Q: The target is a type II toxin-antitoxin system RelE/ParE family toxin from Gluconobacter.

Target sequence: MSKLQTVVELPEFIKRVRALMSDDDRMALINMLAAMPDAGISLGGGLRKVRFSREGGGKRGGYRTLYVFGGRQMPLFLLTVFAKNYK

Starting minibinder: KITLKSLQEFIRLLTKIADENPDEDEEEEDKKFEKLLKKWPGEASFLLSQFKKHGKKKGLGKNIMKFKDEDGKEEEFELEVSALNPDLFKNQ

Co-folded model of the target and the binder:
């Protein structure tokens, strides 16, 4: 539980995260996954999706991140990030 | 066949699924992600295999990964190591 997971951002994630969230929010997302790499749901093939919201998500809803995780001996790869609108 | 372009296209298509219908029920969206995986089943595992070949000696910050596709063509792409488990290097 206390060991950090190596987290790697790929180019599509880098581009989108800079457009979608503050650096503080980006680091909070990275720290969450570094601590809890299996927090998301599995979509198959090592692909996972995790929900991320700061301060309860607010009216905008939250973010979702797609990532690949294959074990602690391998990096977690952040593929992309997107916002969801709650209705 | 898996190439750097096919990996980038897979990531782009995942993003497009999400962006096209931001109000879509998450279960319906997840089914679309799963359907895309069936068409492109190797890209995630290929990414992991490239790190095994080329990922030693990486530290925090900007790094370059060499990607050798199935045609033997080498390309480089940039990535950012944003968190690091120091135990990752003990097995180098």

A: Every structure described here, and every gain, loss or tie in binding, is computed rather than measured.

Q: How does V81W affect the predicted favourability of binding?

A: It is essentially unaffected. Val81, on the binder's second strand, only grazes target Thr6, Val7 and Val8. The larger tryptophan rests against Thr6 and Val8, but the added contact brings no clear benefit, so the starting design remains the incumbent.

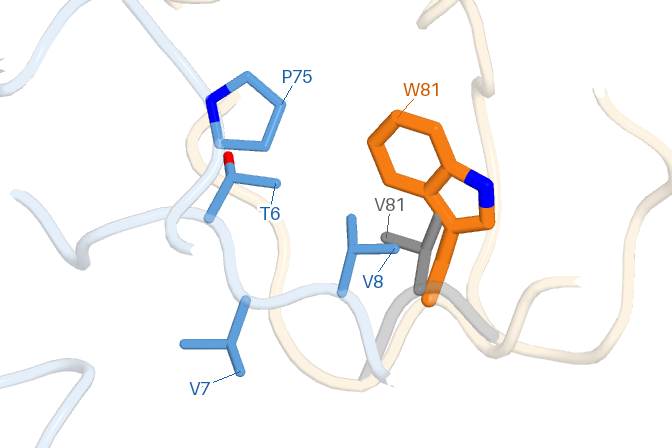
V81W beside target Thr6, Val7, Val8 and Pro75, with the old side chain gray, the new one orange and target residues blue. Dashes in these pictures mark polar contacts in a single prediction; the description keeps to bonds found in a majority of the models.

Q: Is the N85Q mutant predicted to be the better binder?

A: No, it is predicted to be comparable. In a binder loop, Asn85 hydrogen-bonds to the backbone of target Leu4. The longer glutamine loses that bond but still touches Leu4 and keeps the backbone hydrogen bond to target Thr6, which may be enough to hold the loop.

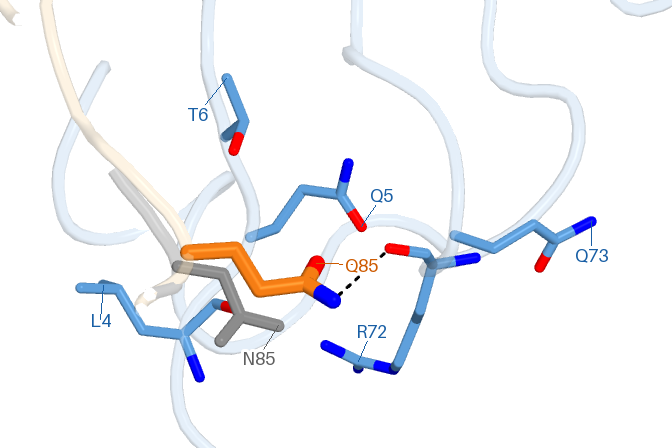
N85Q with target Leu4, Gln5, Thr6, Arg72 and Gln73.

Q: Does D23E make the binder bind better?

A: No, predicted binding stays about the same. Either acid at this loop position only skims target Asn85 and Lys87. A new salt bridge elsewhere, from binder Glu29 to target Lys49, yields no net gain.

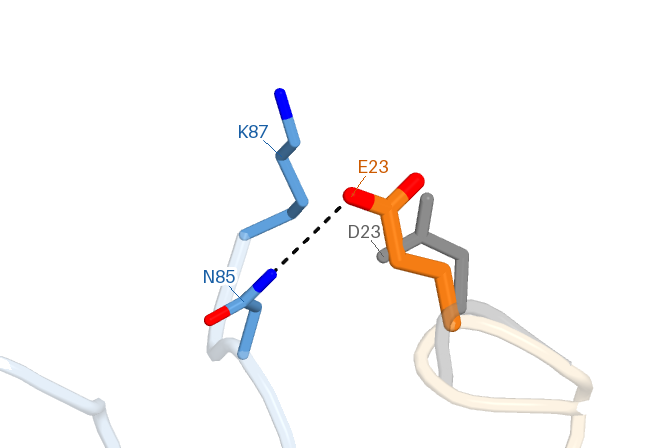
D23E with target Asn85 and Lys87.

Q: What does E29L/F51Y do to the favourability of binding?

A: It is predicted to go up, and this mutant becomes the incumbent. In the binder's second helix, Leu29 gives up glutamate's salt bridge to target Lys84 but stays against target Phe82, a suitable neighbour for a nonpolar side chain. In the third helix, Tyr51 keeps phenylalanine's contacts with target Pro75 and Phe77 and adds Met74. Binder Pro22 also gains a backbone hydrogen bond with target Asn85. The substitutions arrive together, so neither can take the credit alone.

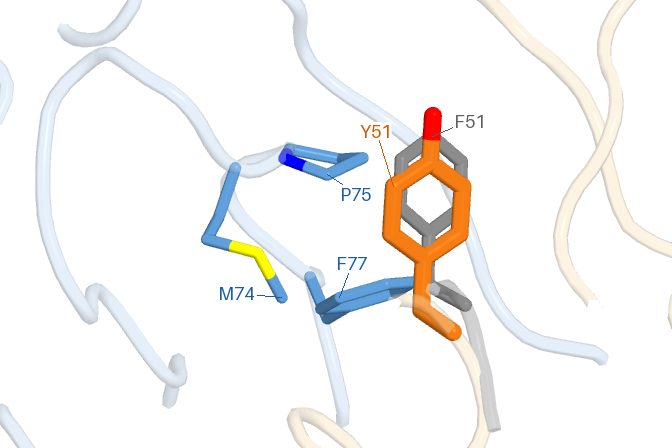
F51Y with target Met74, Pro75 and Phe77.

Q: Is D19Q expected to beat the incumbent?

A: No, the two are predicted to be comparable. Asp19, in the binder's first helix, forms a salt bridge with target Arg16, which neutral glutamine hardly reaches. A new hydrogen bond from binder Thr15 to target Glu12 may offset the loss.

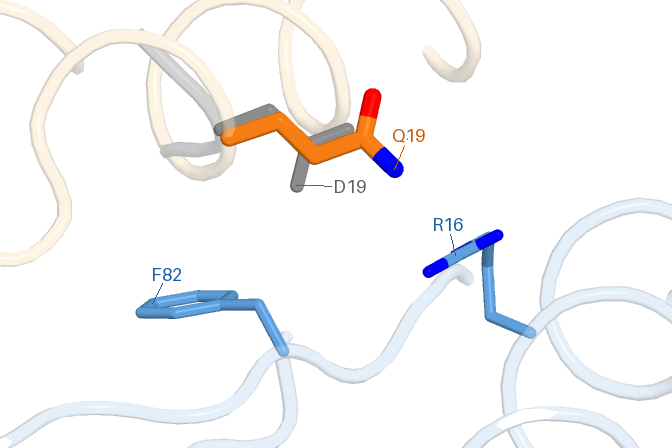
D19Q with target Arg16 and Phe82.

Q: Does L37W improve binding?

A: No, modelled binding is about level. Binder Leu37, in the second helix, lies against target Leu43, Gly44 and Leu47. Tryptophan hydrogen-bonds to the target backbone at Gly44 and Gly45 and reaches Val68 and Leu79. However, binder Leu14 loses target Leu47, and binder Ala44 and Leu48 lose target Val68, so the big ring seems to gain contacts at its neighbours' expense.

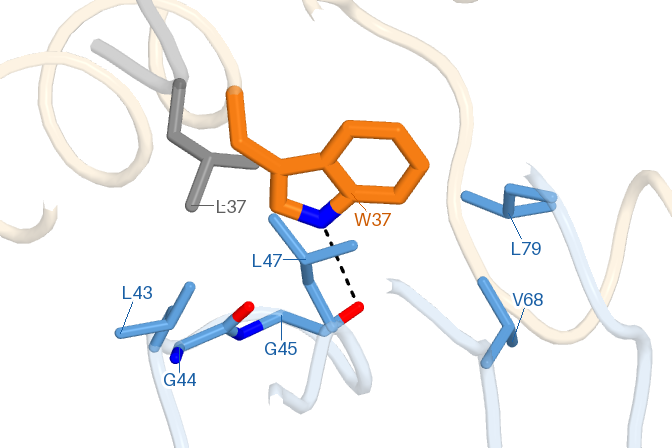
L37W with target Leu43, Gly44, Gly45, Leu47, Val68 and Leu79.

Q: How does the favourability of binding respond to T15Q?

A: It is predicted to hold steady. Binder Thr15, in the first helix, leans on target Arg16 and hydrogen-bonds to target Thr80. Glutamine does both too, suggesting that either polar side chain can fill the role.

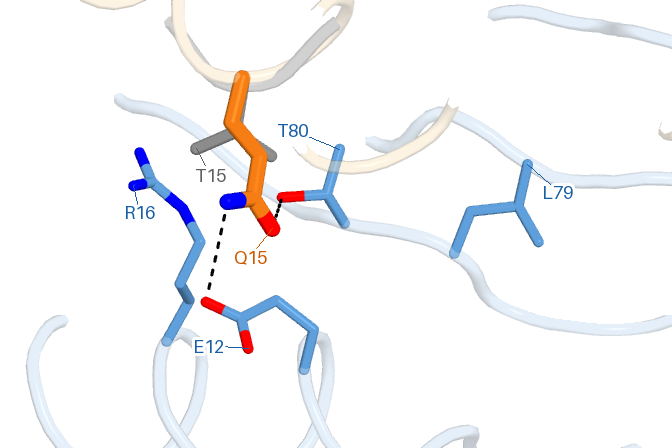
T15Q with target Glu12, Arg16, Leu79 and Thr80.

Q: Is L14F/L48F predicted to be the better binder?

A: No, it is predicted to be similar. At binder position 14, phenylalanine keeps target Leu66 and trades Leu47 for Leu43 and Phe82. At position 48, it keeps target Met74 and adds Pro75 but leaves Val68, Gly70 and Phe77. Binder Leu29 also loses target Phe82. The rings appear to redistribute the hydrophobic contact without improving it, and both leucines stay.

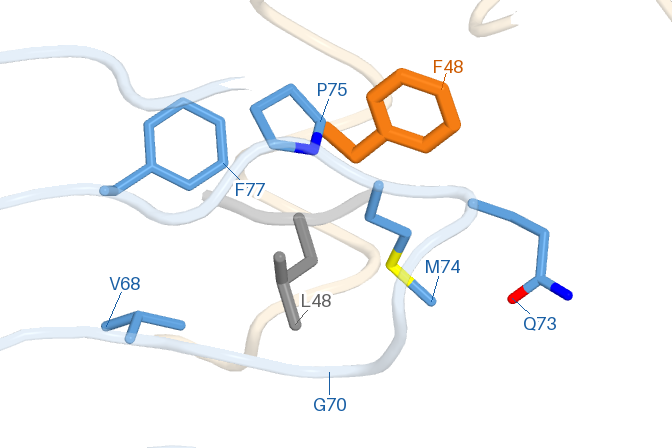
L48F with target Val68, Gly70, Met74, Pro75 and Phe77.

Q: Does L29R/S82V make binding stronger?

A: No, computed binding stays about the same. Binder Arg29 still lies against target Phe82, but brings a positive charge close to target Lys84. On the binder's second strand, Val82 loses serine's hydrogen bond to target Glu9, while keeping the backbone pairing with target Val7 and adding contact with that residue. The substitutions could each be neutral, or their effects could cancel.

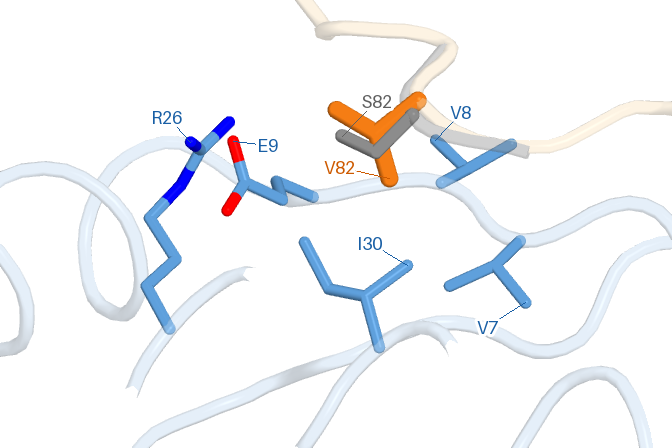
S82V with target Val7, Val8, Glu9, Arg26 and Ile30.

Q: How is the favourability of binding affected by D30Q/A83F?

A: It shows no clear predicted change. Binder Phe83 keeps alanine's backbone pairing with target Val7 and extends to target Leu4 and Ala34. Binder Gln30 stays on target Leu43 but lacks the charge for aspartate's salt bridge to target Lys49. A nonpolar gain may be balancing an electrostatic loss, though this mutant cannot separate them.

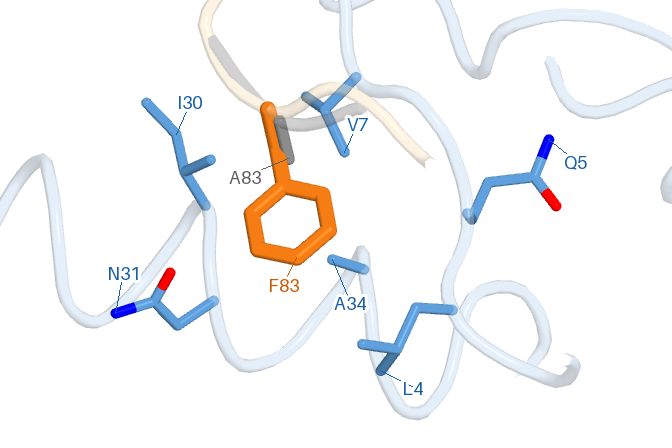
A83F with target Leu4, Val7, Ile30 and Ala34.

Q: Is V81M predicted to outdo the incumbent?

A: No, it is predicted to be on a par. Methionine settles against target Val8, which the binder's valine only brushes. As with tryptophan, a longer reach from this strand position brings no evident advantage.

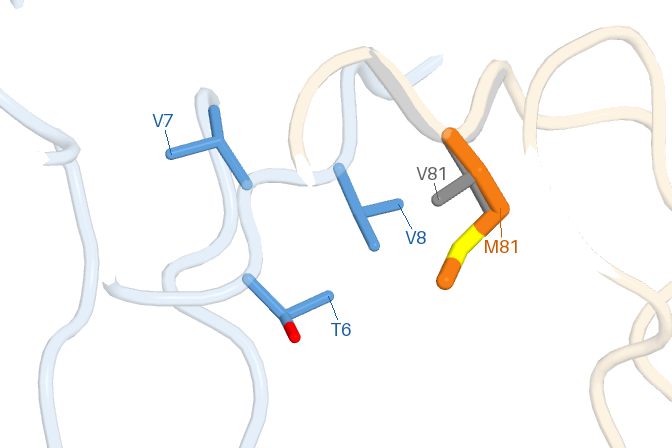
V81M with target Thr6, Val7 and Val8.

Q: Does A44I make the binder bind better?

A: Yes, predicted binding goes up. Ala44, in the binder's third helix, contacts only target Val68, whereas isoleucine spans target Val68 and Leu47. The branched side chain plausibly fills hydrophobic space that alanine leaves open. Hydrogen bonds also appear from binder Thr15 to target Glu12 and from the backbone of binder Pro22 to target Lys84. A44I joins E29L/F51Y in the incumbent.

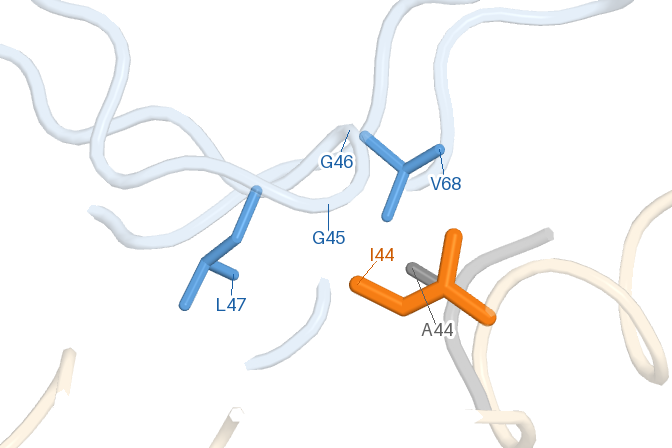
A44I with target Gly45, Gly46, Leu47 and Val68.

Q: What happens to the favourability of binding with E78V?

A: It is predicted to be much the same. Glutamate and valine at this strand position both make only glancing contact with target Pro11, which probably explains the tolerance. Contacts gained elsewhere, including binder Lys52 with target Met74, make no clear difference.

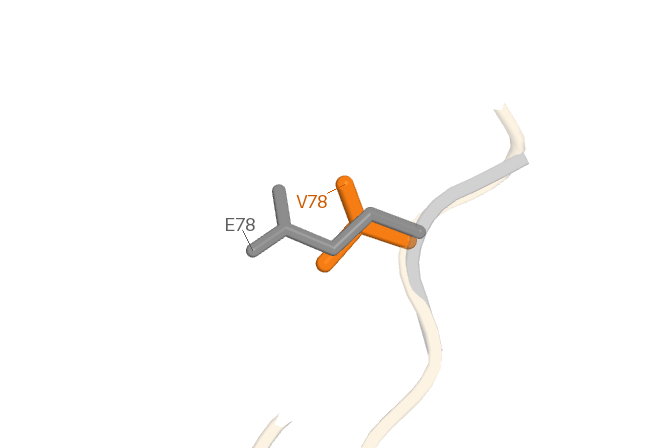
E78V, with no target residue near enough to be drawn.

Q: Is the E34L mutant expected to bind better?

A: No, it is expected to bind comparably. Glu34, in the binder's second helix, rests on target Leu43. Leucine is a closer chemical match for that residue, yet it scarcely reaches it in the model.

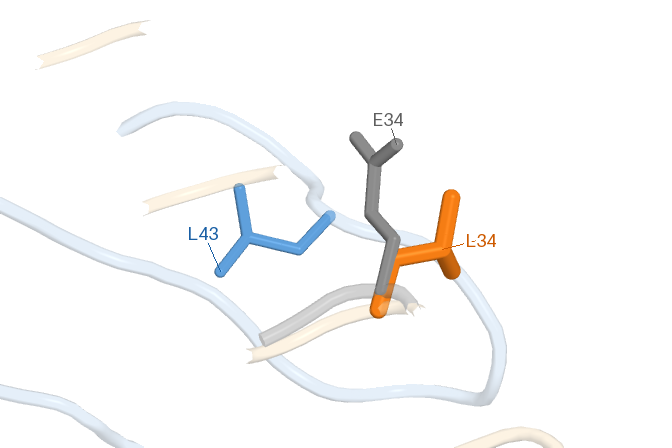
E34L with target Leu43.

Q: Does S82I strengthen binding?

A: No, predicted binding hardly moves. Binder Ile82 keeps the backbone pairing with target Val7, but loses serine's hydrogen bond to target Glu9 and its contact with target Ile30. Binder Ala83 also lets go of target Val7, while binder Leu84 meets target Ala34. The contacts do not readily explain why these losses cost so little.

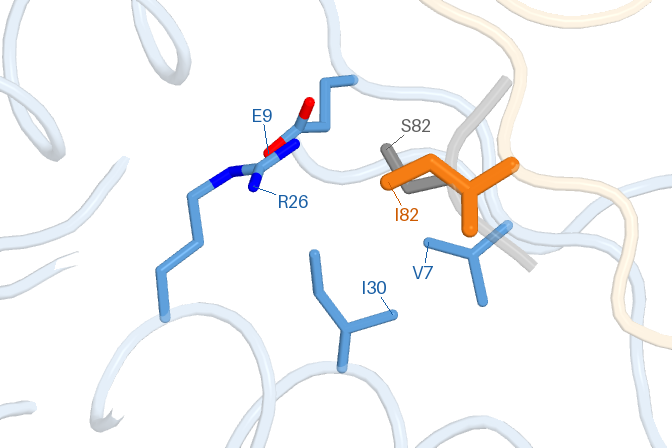
S82I with target Val7, Glu9, Arg26 and Ile30.

Q: How does D30E affect the favourability of binding?

A: The prediction is essentially unchanged. Binder Glu30 preserves aspartate's salt bridge to target Lys49 and its contact with target Leu43, and stretches to target Ile41. The two acids seem to do much the same job, and the incumbent keeps Asp30.

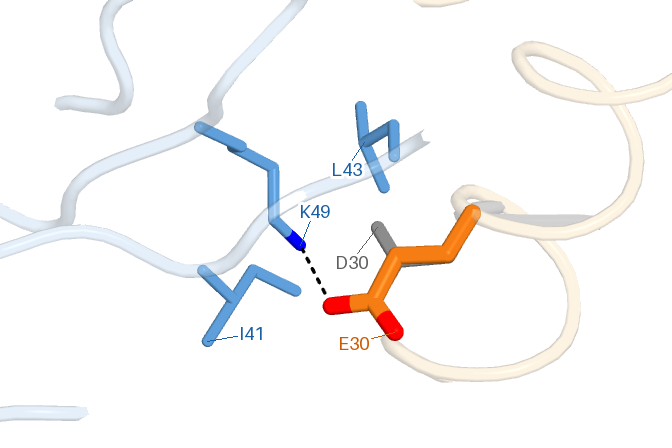
D30E with target Ile41, Leu43 and Lys49.

Q: Is F77M predicted to be the better binder?

A: Yes, it is predicted to be better, and it becomes the incumbent. On the binder's second strand, both phenylalanine and methionine sit against target Leu10 and Pro11, so the contacts do not explain the gain. Flexible methionine may fit that surface more comfortably than a rigid ring.

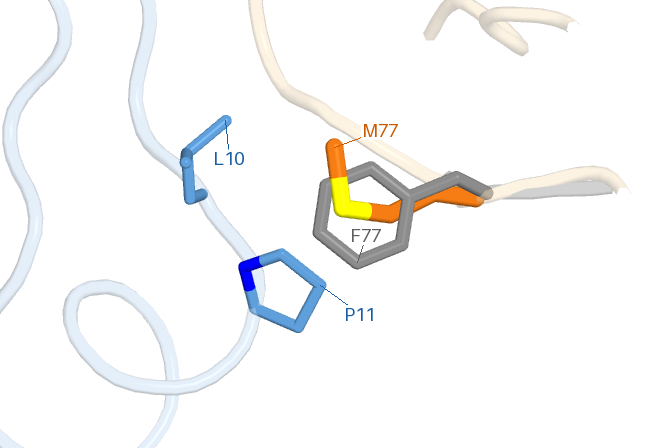
F77M with target Leu10 and Pro11.

Q: Which design comes out best overall?

A: The one carrying E29L/A44I/F51Y/F77M, which is predicted to bind far better than the start and has a confidently modelled interface.

Its sequence: KITLKSLQEFIRLLTKIADENPDEDEEELDKKFEKLLKKWPGEISFLLSQYKKHGKKKGLGKNIMKFKDEDGKEEEMELEVSALNPDLFKNQ

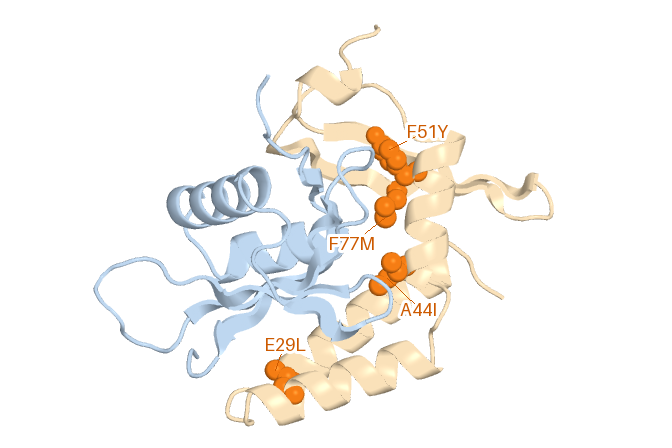
The whole final complex, with the target pale blue, the binder pale orange and the side chains that differ from the start as orange spheres.

Q: What does this target want from a binder?

A: The predictions favour a broad hydrophobic face on the helices. Binder Ile11, Leu14, Ala18, Leu29, Phe33 and Leu37 together cover target Leu43, Leu47, Leu66, Leu79 and Phe82. Binder Ile44, Leu47, Leu48 and Tyr51 extend that cover across target Val68, Met74, Pro75 and Phe77. Isoleucine is favoured over alanine at binder position 44, while Leu29 and Tyr51 are supported only as a pair.

The favoured design also pairs a strand with the target, joining the backbone of binder Glu80, Ser82 and Ala83 to target Glu9 and Val7. Alongside, nonpolar binder Met77 and Leu79 cover target Val8, Leu10 and Pro11, with methionine preferred to phenylalanine at position 77.

Polar side chains complete the modelled interface. Binder Thr15 hydrogen-bonds to target Glu12 and Thr80, and the acidic binder residues Asp19, Glu26 and Asp30 meet the target's basic Arg16, Lys49 and Arg64, although mutants lacking the charge at 19 or 30 fare about as well.

No mutant is predicted to be clearly worse than its incumbent, so the thing to avoid is change that buys nothing: large rings that displace neighbouring contacts, as in L37W and L14F/L48F, extra bulk at binder position 81, and hydrophobic side chains that hardly reach the target, as at binder positions 34 and 78.